The target is the crossover junction endodeoxyribonuclease RusA, an enzyme that resolves Holliday junctions in DNA. Its site comprises two helical stretches and the loops that follow them, and the binder is a 122-residue nanobody.

Target sequence: MIKLVIPGRPISKSNFKLHNVNGQAWMPAKGKYSKYLAYENMIAGYVNQQYQGEQIEENLITVMKLYFPNKKMGDLHNYPKSICDGLEKSGIIKNDKQLKPVMLFDFIDKENPRVEIELYPASEYAIEYNIVKK

Starting nanobody: EVQLVESGGGLVQPGGSLTLSCAASGFVFDGFLMAWYRQAPGKKRELVAGITSQGDINYMDSVKGRFTISRDNAKNSVYLQMNSLRAEDTAVYYCAASGRRNAPSPDEKEYWGQGTLVTVSS

A model of the two together, with the target as the first chain:
Amino acid sequence: MIKLVIPGRPISKSNFKLHNVNGQAWMPAKGKYSKYLAYENMIAGYVNQQYQGEQIEENLITVMKLYFPNKKMGDLHNYPKSICDGLEKSGIIKNDKQLKPVMLFDFIDKENPRVEIELYPASEYAIEYNIVKK
Amino acid sequence: EVQLVESGGGLVQPGGSLTLSCAASGFVFDGFLMAWYRQAPGKKRELVAGITSQGDINYMDSVKGRFTISRDNAKNSVYLQMNSLRAEDTAVYYCAASGRRNAPSPDEKEYWGQGTLVTVSS
């Protein structure tokens, strides 16, 4: 099992949309696009710092834990793509199709916003889950 | 903010030597591939040398044996020692950083410095 920690607020790819405001087409701010490019590189840099092994070619059961500094976040389902792109760019995996299943959890941690990633080789691990009625 | 600041460029005679330096900040330096690119006037930018976060090194064929790339993770710096310089080495040299584990690509959207000019002329 591999555990990776990416410091900083989670960032998603959904920031690039053209929209019409007061009859004018607006480009998204360049800073938002630049932030995404920086984020996927930043993820890859932290992965390379924390994982020194060979590229993993088998499937990986994947847990993503997103720690936001506050409740101002985008649609949760858009965040895994940023993380998958960063993992692929780092070369720890060959293709993001290897990440299956992906379990996504969100939390609030004002003091330490981050992304935690757990990777479990499918040759060694299986997943079982329970949803309990309250 | 990511910053890459090159220094060490200048005018040198053929057969001479220069050492380029790149000071980096704003990212986890020891996790990044660092590279030197160059661009001569009217030509495409080309990869000169790269060094991975794990210390693997590659050079373009025309500089092998003359140039040496190195990194100092404690100083967040990457260097290019250029020996036996030729007129064809005249270019603006750029420091670049990438989160890739393996060999850099010419077409990647990377962090870039502003460049330092190297002129080889008699």
């Amino acid at each position: 099992m591999i555990k990776l920690v990416i410091p900083g607020r989670p960032i998603s790819k959904s920031n690039f949309k053209l929209h019409n405001v007061n009859g004018q087409a607006w480009m998204p701010a360049k800073g938002k696009y630049s932030k995404y490019l920086a984020y996927e590189n930043m993820i890859a840099g932290y992965v390379n710092q924390q994982y020194q092994g060979e590229q993993i070619e088998e499937n990986l059961i994947t847990v993503m834990k997103l720690y936001f500094p506050n409740k101002k976040m985008g649609d949760l389902h858009n965040y895994p793509k940023s993380i998958c792109d960063g993992l692929e760019k780092s070369g720890i995996i060959k293709n993001d199709k290897q990440l299956k299943p992906v379990m996504l959890f969100d939390f609030i941690d004002k003091e330490n916003p981050r992304v935690e990633i757990e990777l479990y080789p499918a040759s060694e691990y299986a997943i079982e889950y329970n949803i309990v009625k309250k | 903010e990511v910053q890459l600041v090159e220094s060490g460029g200048g005018l040198v005679q053929p057969g001479g030597s220069l050492t380029l330096s790149c000071a980096a900040s704003g990212f986890v330096f020891d996790g990044f591939l660092m590279a030197w690119y160059r661009q001569a006037p009217g030509k495409k930018r080309e990869l000169v040398a790269g060094i991975t976060s794990q210390g693997d090194i590659n050079y373009m064929d025309s500089v092998k044996g003359r140039f040496t790339i190195s990194r100092d993770n404690a100083k967040n710096s990457v260097y290019l020692q250029m020996n036996s310089l030729r007129a064809e080495d005249t270019a603006v040299y750029y420091c670049a950083a990438s989160g890739r584990r393996n060999a850099p690509s010419p077409d990647e959207k990377e962090y870039w410095g502003q460049g330092t000019l190297v002129t080889v002329s008699s």

All structures and outcomes here are computed predictions, and none comes from an assay. Residues are numbered sequentially along each chain, without an antibody numbering scheme.

Initially, the nanobody's CDR1 loop lies against the target helix bearing Asn41 to Gln49, while CDR3 reaches both that helix and target Lys89 and Ser90. Each step makes swaps in the template, the best nanobody so far.

## Step 1

What follows from swapping serine 53 to arginine in CDR2 and arginine 101 to tyrosine in CDR3?

The variant ranks worse. In the template, Ser53 only grazes target Asn48, whereas Arg101 hydrogen-bonds to target Asn48 and the Ser90 backbone. Tyrosine probably cannot reproduce that bridge, but the variant has no reliable pose and either swap could be responsible.

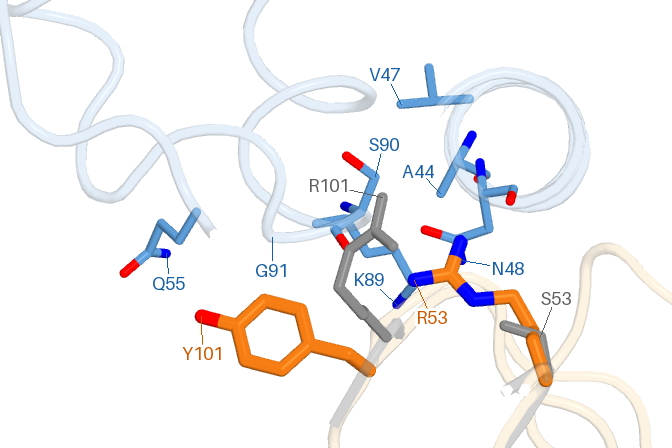
Arginine 101 to tyrosine and serine 53 to arginine, overlaid on the template's pose near target Asn48 and Ser90, with old side chains gray, new ones orange and target residues blue. Only one of the repeated predictions is pictured each time, with dashes for its possible hydrogen bonds; the discussion ignores those that don't recur across predictions.

## Step 2

How does glycine 99 to alanine, in CDR3, fare?

Predicted binding is improved, and this becomes the template. Gly99 made backbone hydrogen bonds to target Asn41 and Asn48; alanine keeps the second and rests against Asn41. The pose shifts: binder Tyr111 leaves target Ala38 and hydrogen-bonds to Asn41, and binder Arg100 no longer holds its charge near that of target Lys89. The added methyl may both fill space and steady the loop.

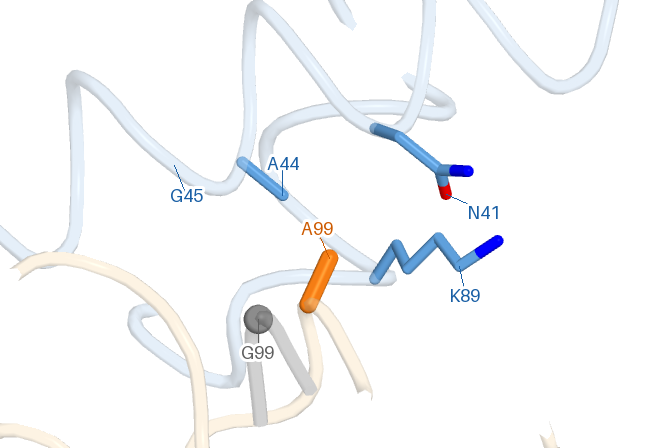
Glycine 99 to alanine, beside target Asn41, Ala44 and Lys89.

## Step 3

What do arginine 100 to proline and glutamate 110 to alanine do in CDR3?

They are predicted to destabilize the complex greatly. Arg100 lay against target Lys89, and Glu110 formed a salt bridge with it. The variant cannot be placed with confidence; the lost charge pair or proline's restricted backbone could explain this.

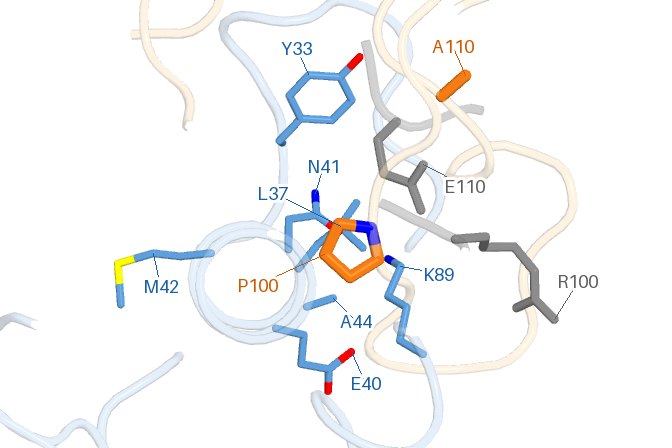
Arginine 100 to proline and glutamate 110 to alanine, overlaid on the template's pose near target Asn41 and Lys89.

## Step 4

What about arginine 101 to proline with tyrosine 111 to arginine?

This ranks far worse, with no dependable pose. Arg101 hydrogen-bonded to target Asn48 and the backbones of Tyr51 and Ser90, and Tyr111 to target Asn41. Proline cannot donate hydrogen bonds, a likely cost, though the second swap may add to it.

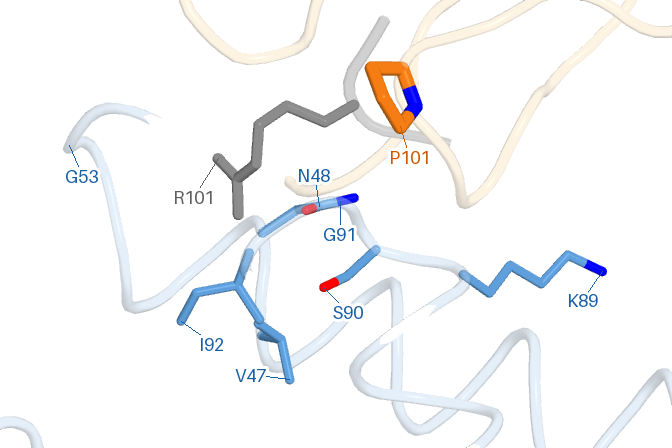
Arginine 101 to proline, overlaid on the template's pose near target Asn48 and Ser90.

## Step 5

What does arginine 101 to valine do alone?

Predicted binding is sharply reduced, and the pose becomes uncertain. Arginine's long side chain ends in several hydrogen-bond donors, well suited to the oxygens of target Asn48 and the nearby backbone. Short, nonpolar valine presumably lacks both the reach and the chemistry.

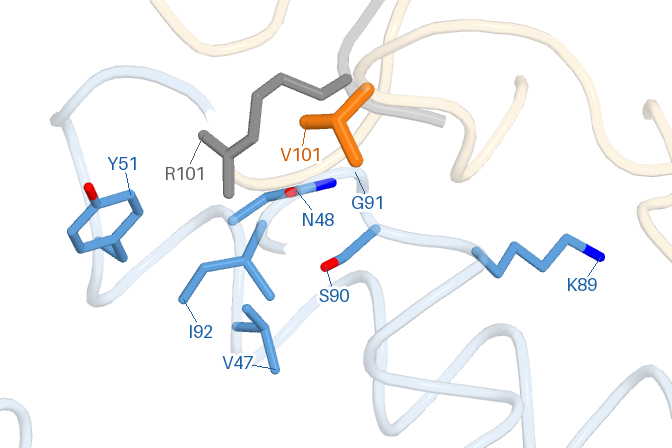
Arginine 101 to valine, overlaid on the template's pose near target Asn48, Tyr51 and Ser90.

## Step 6

How do valine 28 to glutamate, in CDR1, and glutamate 110 to glycine compare with the template?

The modelled interface deteriorates severely, leaving no trustworthy pose. Val28 nestled against target Gly45 and Tyr46, where burying a charge is probably costly. Glycine also removes the salt bridge to target Lys89, so the causes cannot be separated.

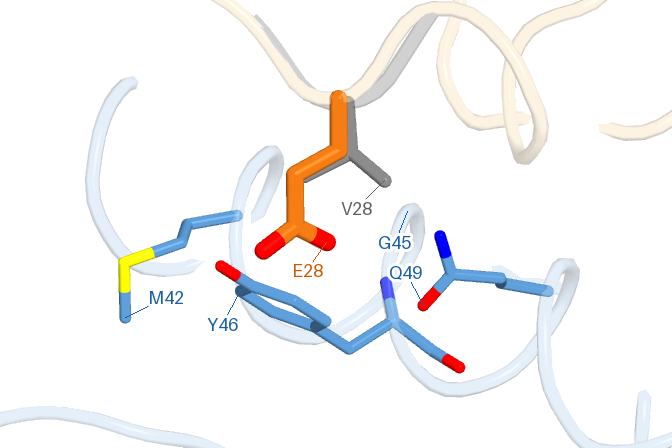
Valine 28 to glutamate, overlaid on the template's pose near target Gly45 and Tyr46.

## Step 7

Where does serine 53 to tyrosine with glutamate 110 to threonine rank?

It ranks far worse, and its placement is unreliable. A bulky ring replaces a serine that just brushed target Asn48, and neutral threonine cannot form the salt bridge to target Lys89. Every variant lacking Glu110 has fared badly, but each carries a second swap.

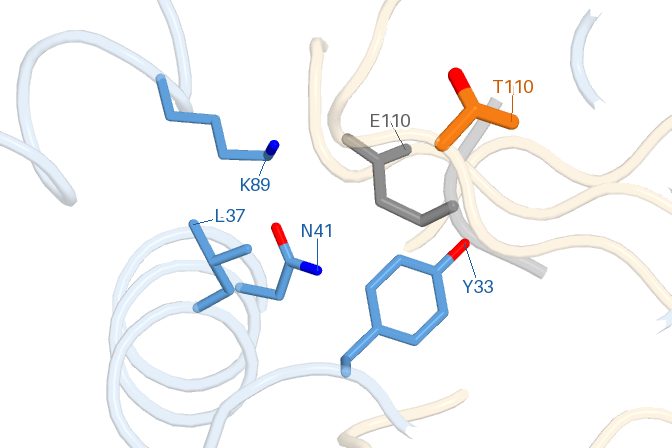
Glutamate 110 to threonine, near target Leu37, Asn41 and Lys89.

## Step 8

What is the effect of glutamine 54 to tyrosine, in CDR2?

Predicted binding is essentially unchanged, so the template stays. Glutamine lay against target Gln52 and hydrogen-bonded to it, while tyrosine hardly reaches it. That bond apparently contributes little, perhaps because water can replace it.

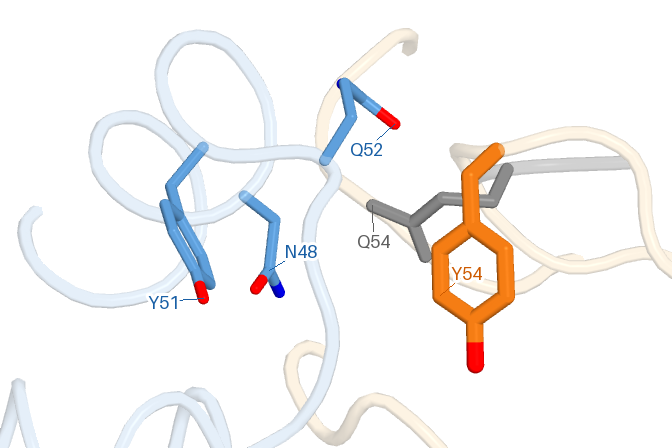
Glutamine 54 to tyrosine, near target Asn48, Tyr51 and Gln52.

## Step 9

How does the design respond to tyrosine 111 to methionine?

Predicted binding is reduced, and no pose is well supported. Tyr111 hydrogen-bonded to target Asn41. Methionine offers neither the hydroxyl nor the rigid ring, suggesting that greasy bulk alone is insufficient here.

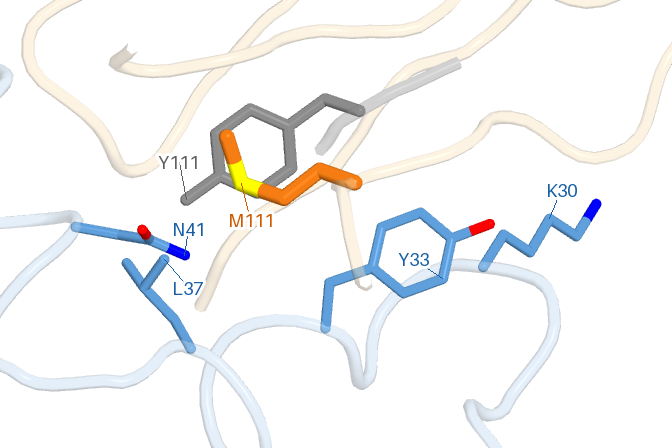
Tyrosine 111 to methionine, near target Leu37 and Asn41.

## Step 10

What comes of phenylalanine 32 to serine, in CDR1?

The swap is predicted to destabilize the complex markedly, leaving its geometry in doubt. Phe32 covered target Asn41 and Gly45, one helical turn apart. Glycine leaves a shallow patch that a flat ring can cover and a small polar serine probably cannot.

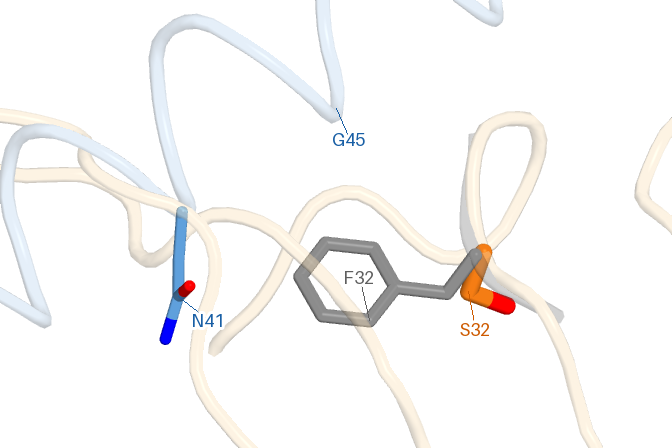
Phenylalanine 32 to serine, overlaid on the template's pose near target Asn41 and Gly45.

## Step 11

What does valine 28 to threonine do?

The variant ranks worse and lacks a convincing pose. Threonine has nearly valine's shape, with a hydroxyl replacing one methyl. The contact with target Gly45 and Tyr46 therefore seems to favor a nonpolar surface.

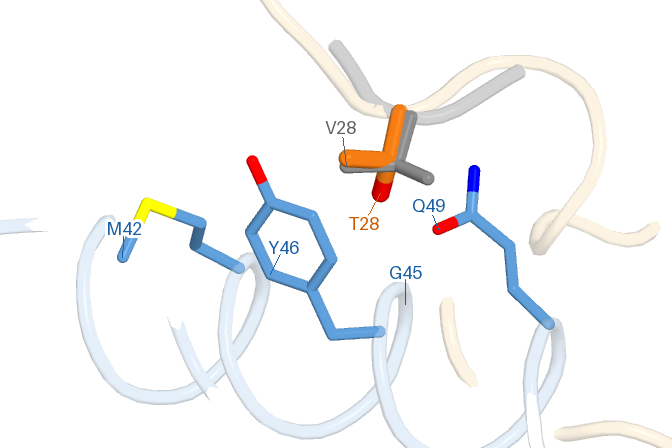
Valine 28 to threonine, near target Met42, Gly45 and Tyr46.

## Step 12

How do serine 53 to glutamine and arginine 101 to glutamate fare together?

Predicted binding is greatly reduced, with no settled pose. Ser53 had little contact to lose, but Arg101 bonded to target Asn48, Tyr51 and Ser90. Glutamate cannot donate hydrogen bonds to backbone carbonyls, a plausible cause that this pair does not isolate.

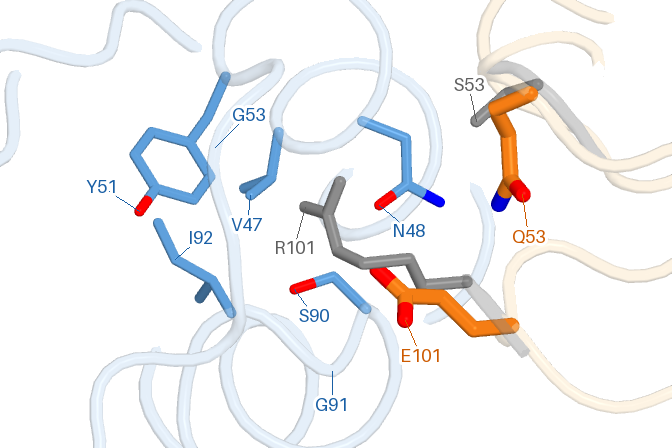
Arginine 101 to glutamate and serine 53 to glutamine, overlaid on the template's pose near target Asn48 and Ser90.

## Step 13

What about aspartate 30 to glycine, in CDR1, with arginine 100 to histidine?

The modelled interface improves, and both swaps enter the template. Glycine gives up aspartate's hydrogen bond to target Gln49 and only skims it. Histidine settles against target Ser90 and Gly91, where arginine had leaned on Lys89. Binder Val28 also gains contact with target Met42, and binder Arg101 bonds to the target Gly53 backbone. A compact, mostly neutral ring may suit this lysine's surroundings, though either swap could supply the gain.

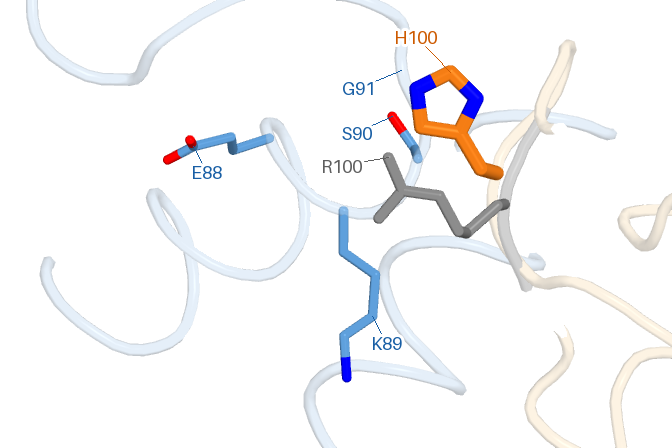
Arginine 100 to histidine, beside target Lys89, Ser90 and Gly91.

## Step 14

Where does glutamine 54 to lysine rank?

It ranks about level with the template and is not kept. Glutamine rested on target Gln52, whereas lysine only grazes target Gln52 and Glu54. The opposite charges form no salt bridge, which may be why nothing is gained.

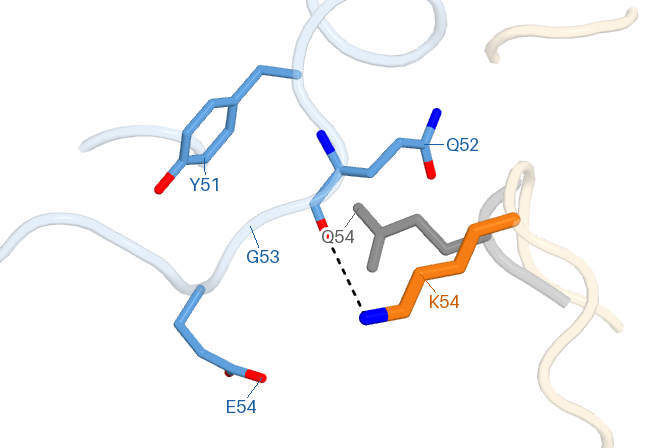
Glutamine 54 to lysine, near target Gln52 and Glu54.

## Step 15

What happens when glutamine 54 to lysine comes with proline 104 to threonine, in CDR3?

The pair is predicted to stabilize the complex and is carried forward. Lys54 keeps glutamine's contact with target Gln52 and hydrogen-bonds to its backbone. Neither residue at binder position 104 touches the target steadily, yet binder Arg101 gains packing against target Asn48 and Ile92 and trades packing against Ser90 for another bond to its backbone. Since lysine alone made no difference, Thr104 appears to matter, at least in this pairing, perhaps by letting CDR3 relax.

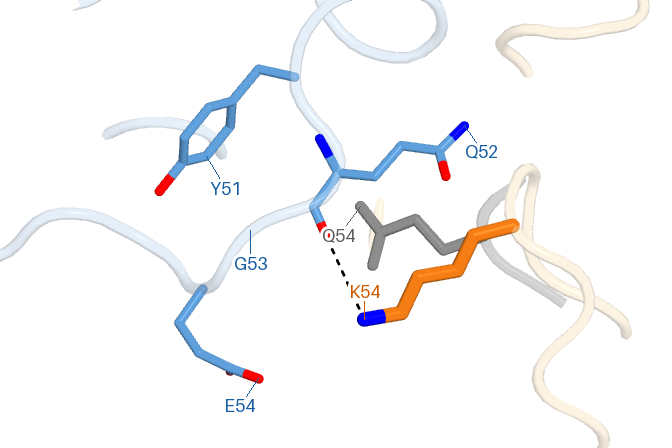
Glutamine 54 to lysine, near target Tyr51, Gln52 and Gly53.

## Step 16

What follows from arginine 101 to glutamate with tyrosine 111 to glycine?

The variant ranks far worse and cannot be reliably positioned. It reverses the charge of the residue bridging target Asn48 and both loops, and removes the side chain bonded to target Asn41. Earlier single swaps at these positions suggest that both losses contribute.

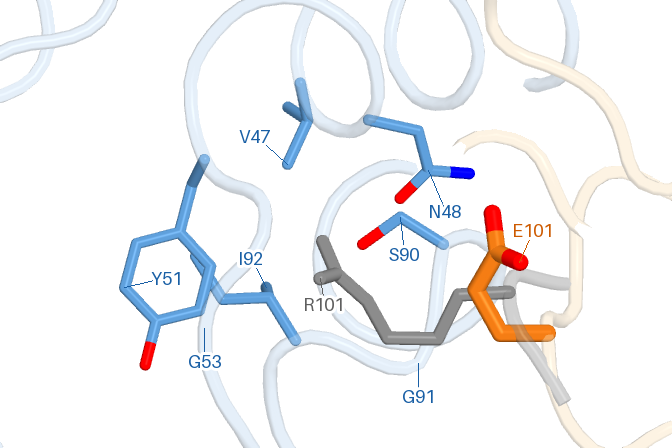
Arginine 101 to glutamate, overlaid on the template's pose near target Asn48, Tyr51 and Ile92.

## Step 17

How do valine 28 to threonine and alanine 99 to glycine fare?

The modelled interface deteriorates greatly. Thr28 retains contact with target Gly45 and Tyr46 but loses Met42 and Gln49. Gly99 keeps the backbone bond to target Asn48 but loses alanine's contact with Lys89. New contacts from binder His100 and Tyr111 do not compensate. Together with steps 2 and 11, this suggests that both methyl groups matter.

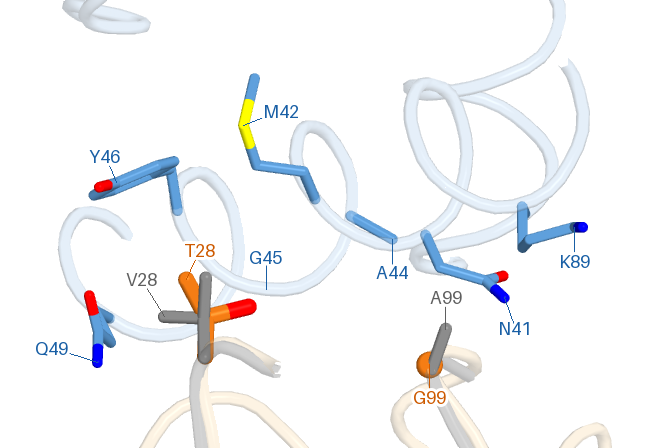
Valine 28 to threonine and alanine 99 to glycine, near target Met42, Gly45, Tyr46 and Lys89.

## The best design and what the target favors

The template from step 15 is the best overall. It carries Gly30, Lys54, Ala99, His100 and Thr104 and ranks far better than the start, with a moderately confident predicted interface.

Final nanobody: EVQLVESGGGLVQPGGSLTLSCAASGFVFGGFLMAWYRQAPGKKRELVAGITSKGDINYMDSVKGRFTISRDNAKNSVYLQMNSLRAEDTAVYYCAASAHRNATSPDEKEYWGQGTLVTVSS

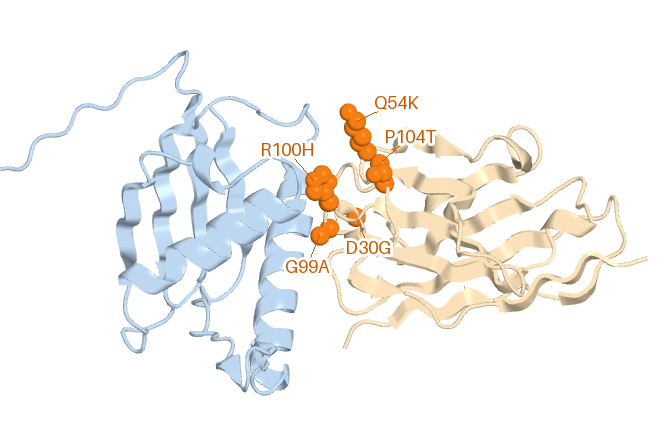
The final complex, with the target pale blue, the binder pale orange and side chains that differ from the start as orange spheres.

The predictions favor a binder that covers the helix around target Gly45 with nonpolar Val28 and aromatic Phe32, while the backbones of binder Gly31 and Ala99 bond to target Asn48. They favor arginine at 101, reaching target Asn48 and the backbones of Tyr51, Gly53 and Ser90, along with alanine over glycine at 99 and tyrosine at 111 for target Asn41. Support for binder Gly30, His100, Thr104 and Glu110 comes only from paired swaps, and position 54 tolerates varied side chains.

They disfavor polar or charged residues at binder position 28, a small polar one at 32, loss of the tyrosine at 111, and every tested replacement of Arg101.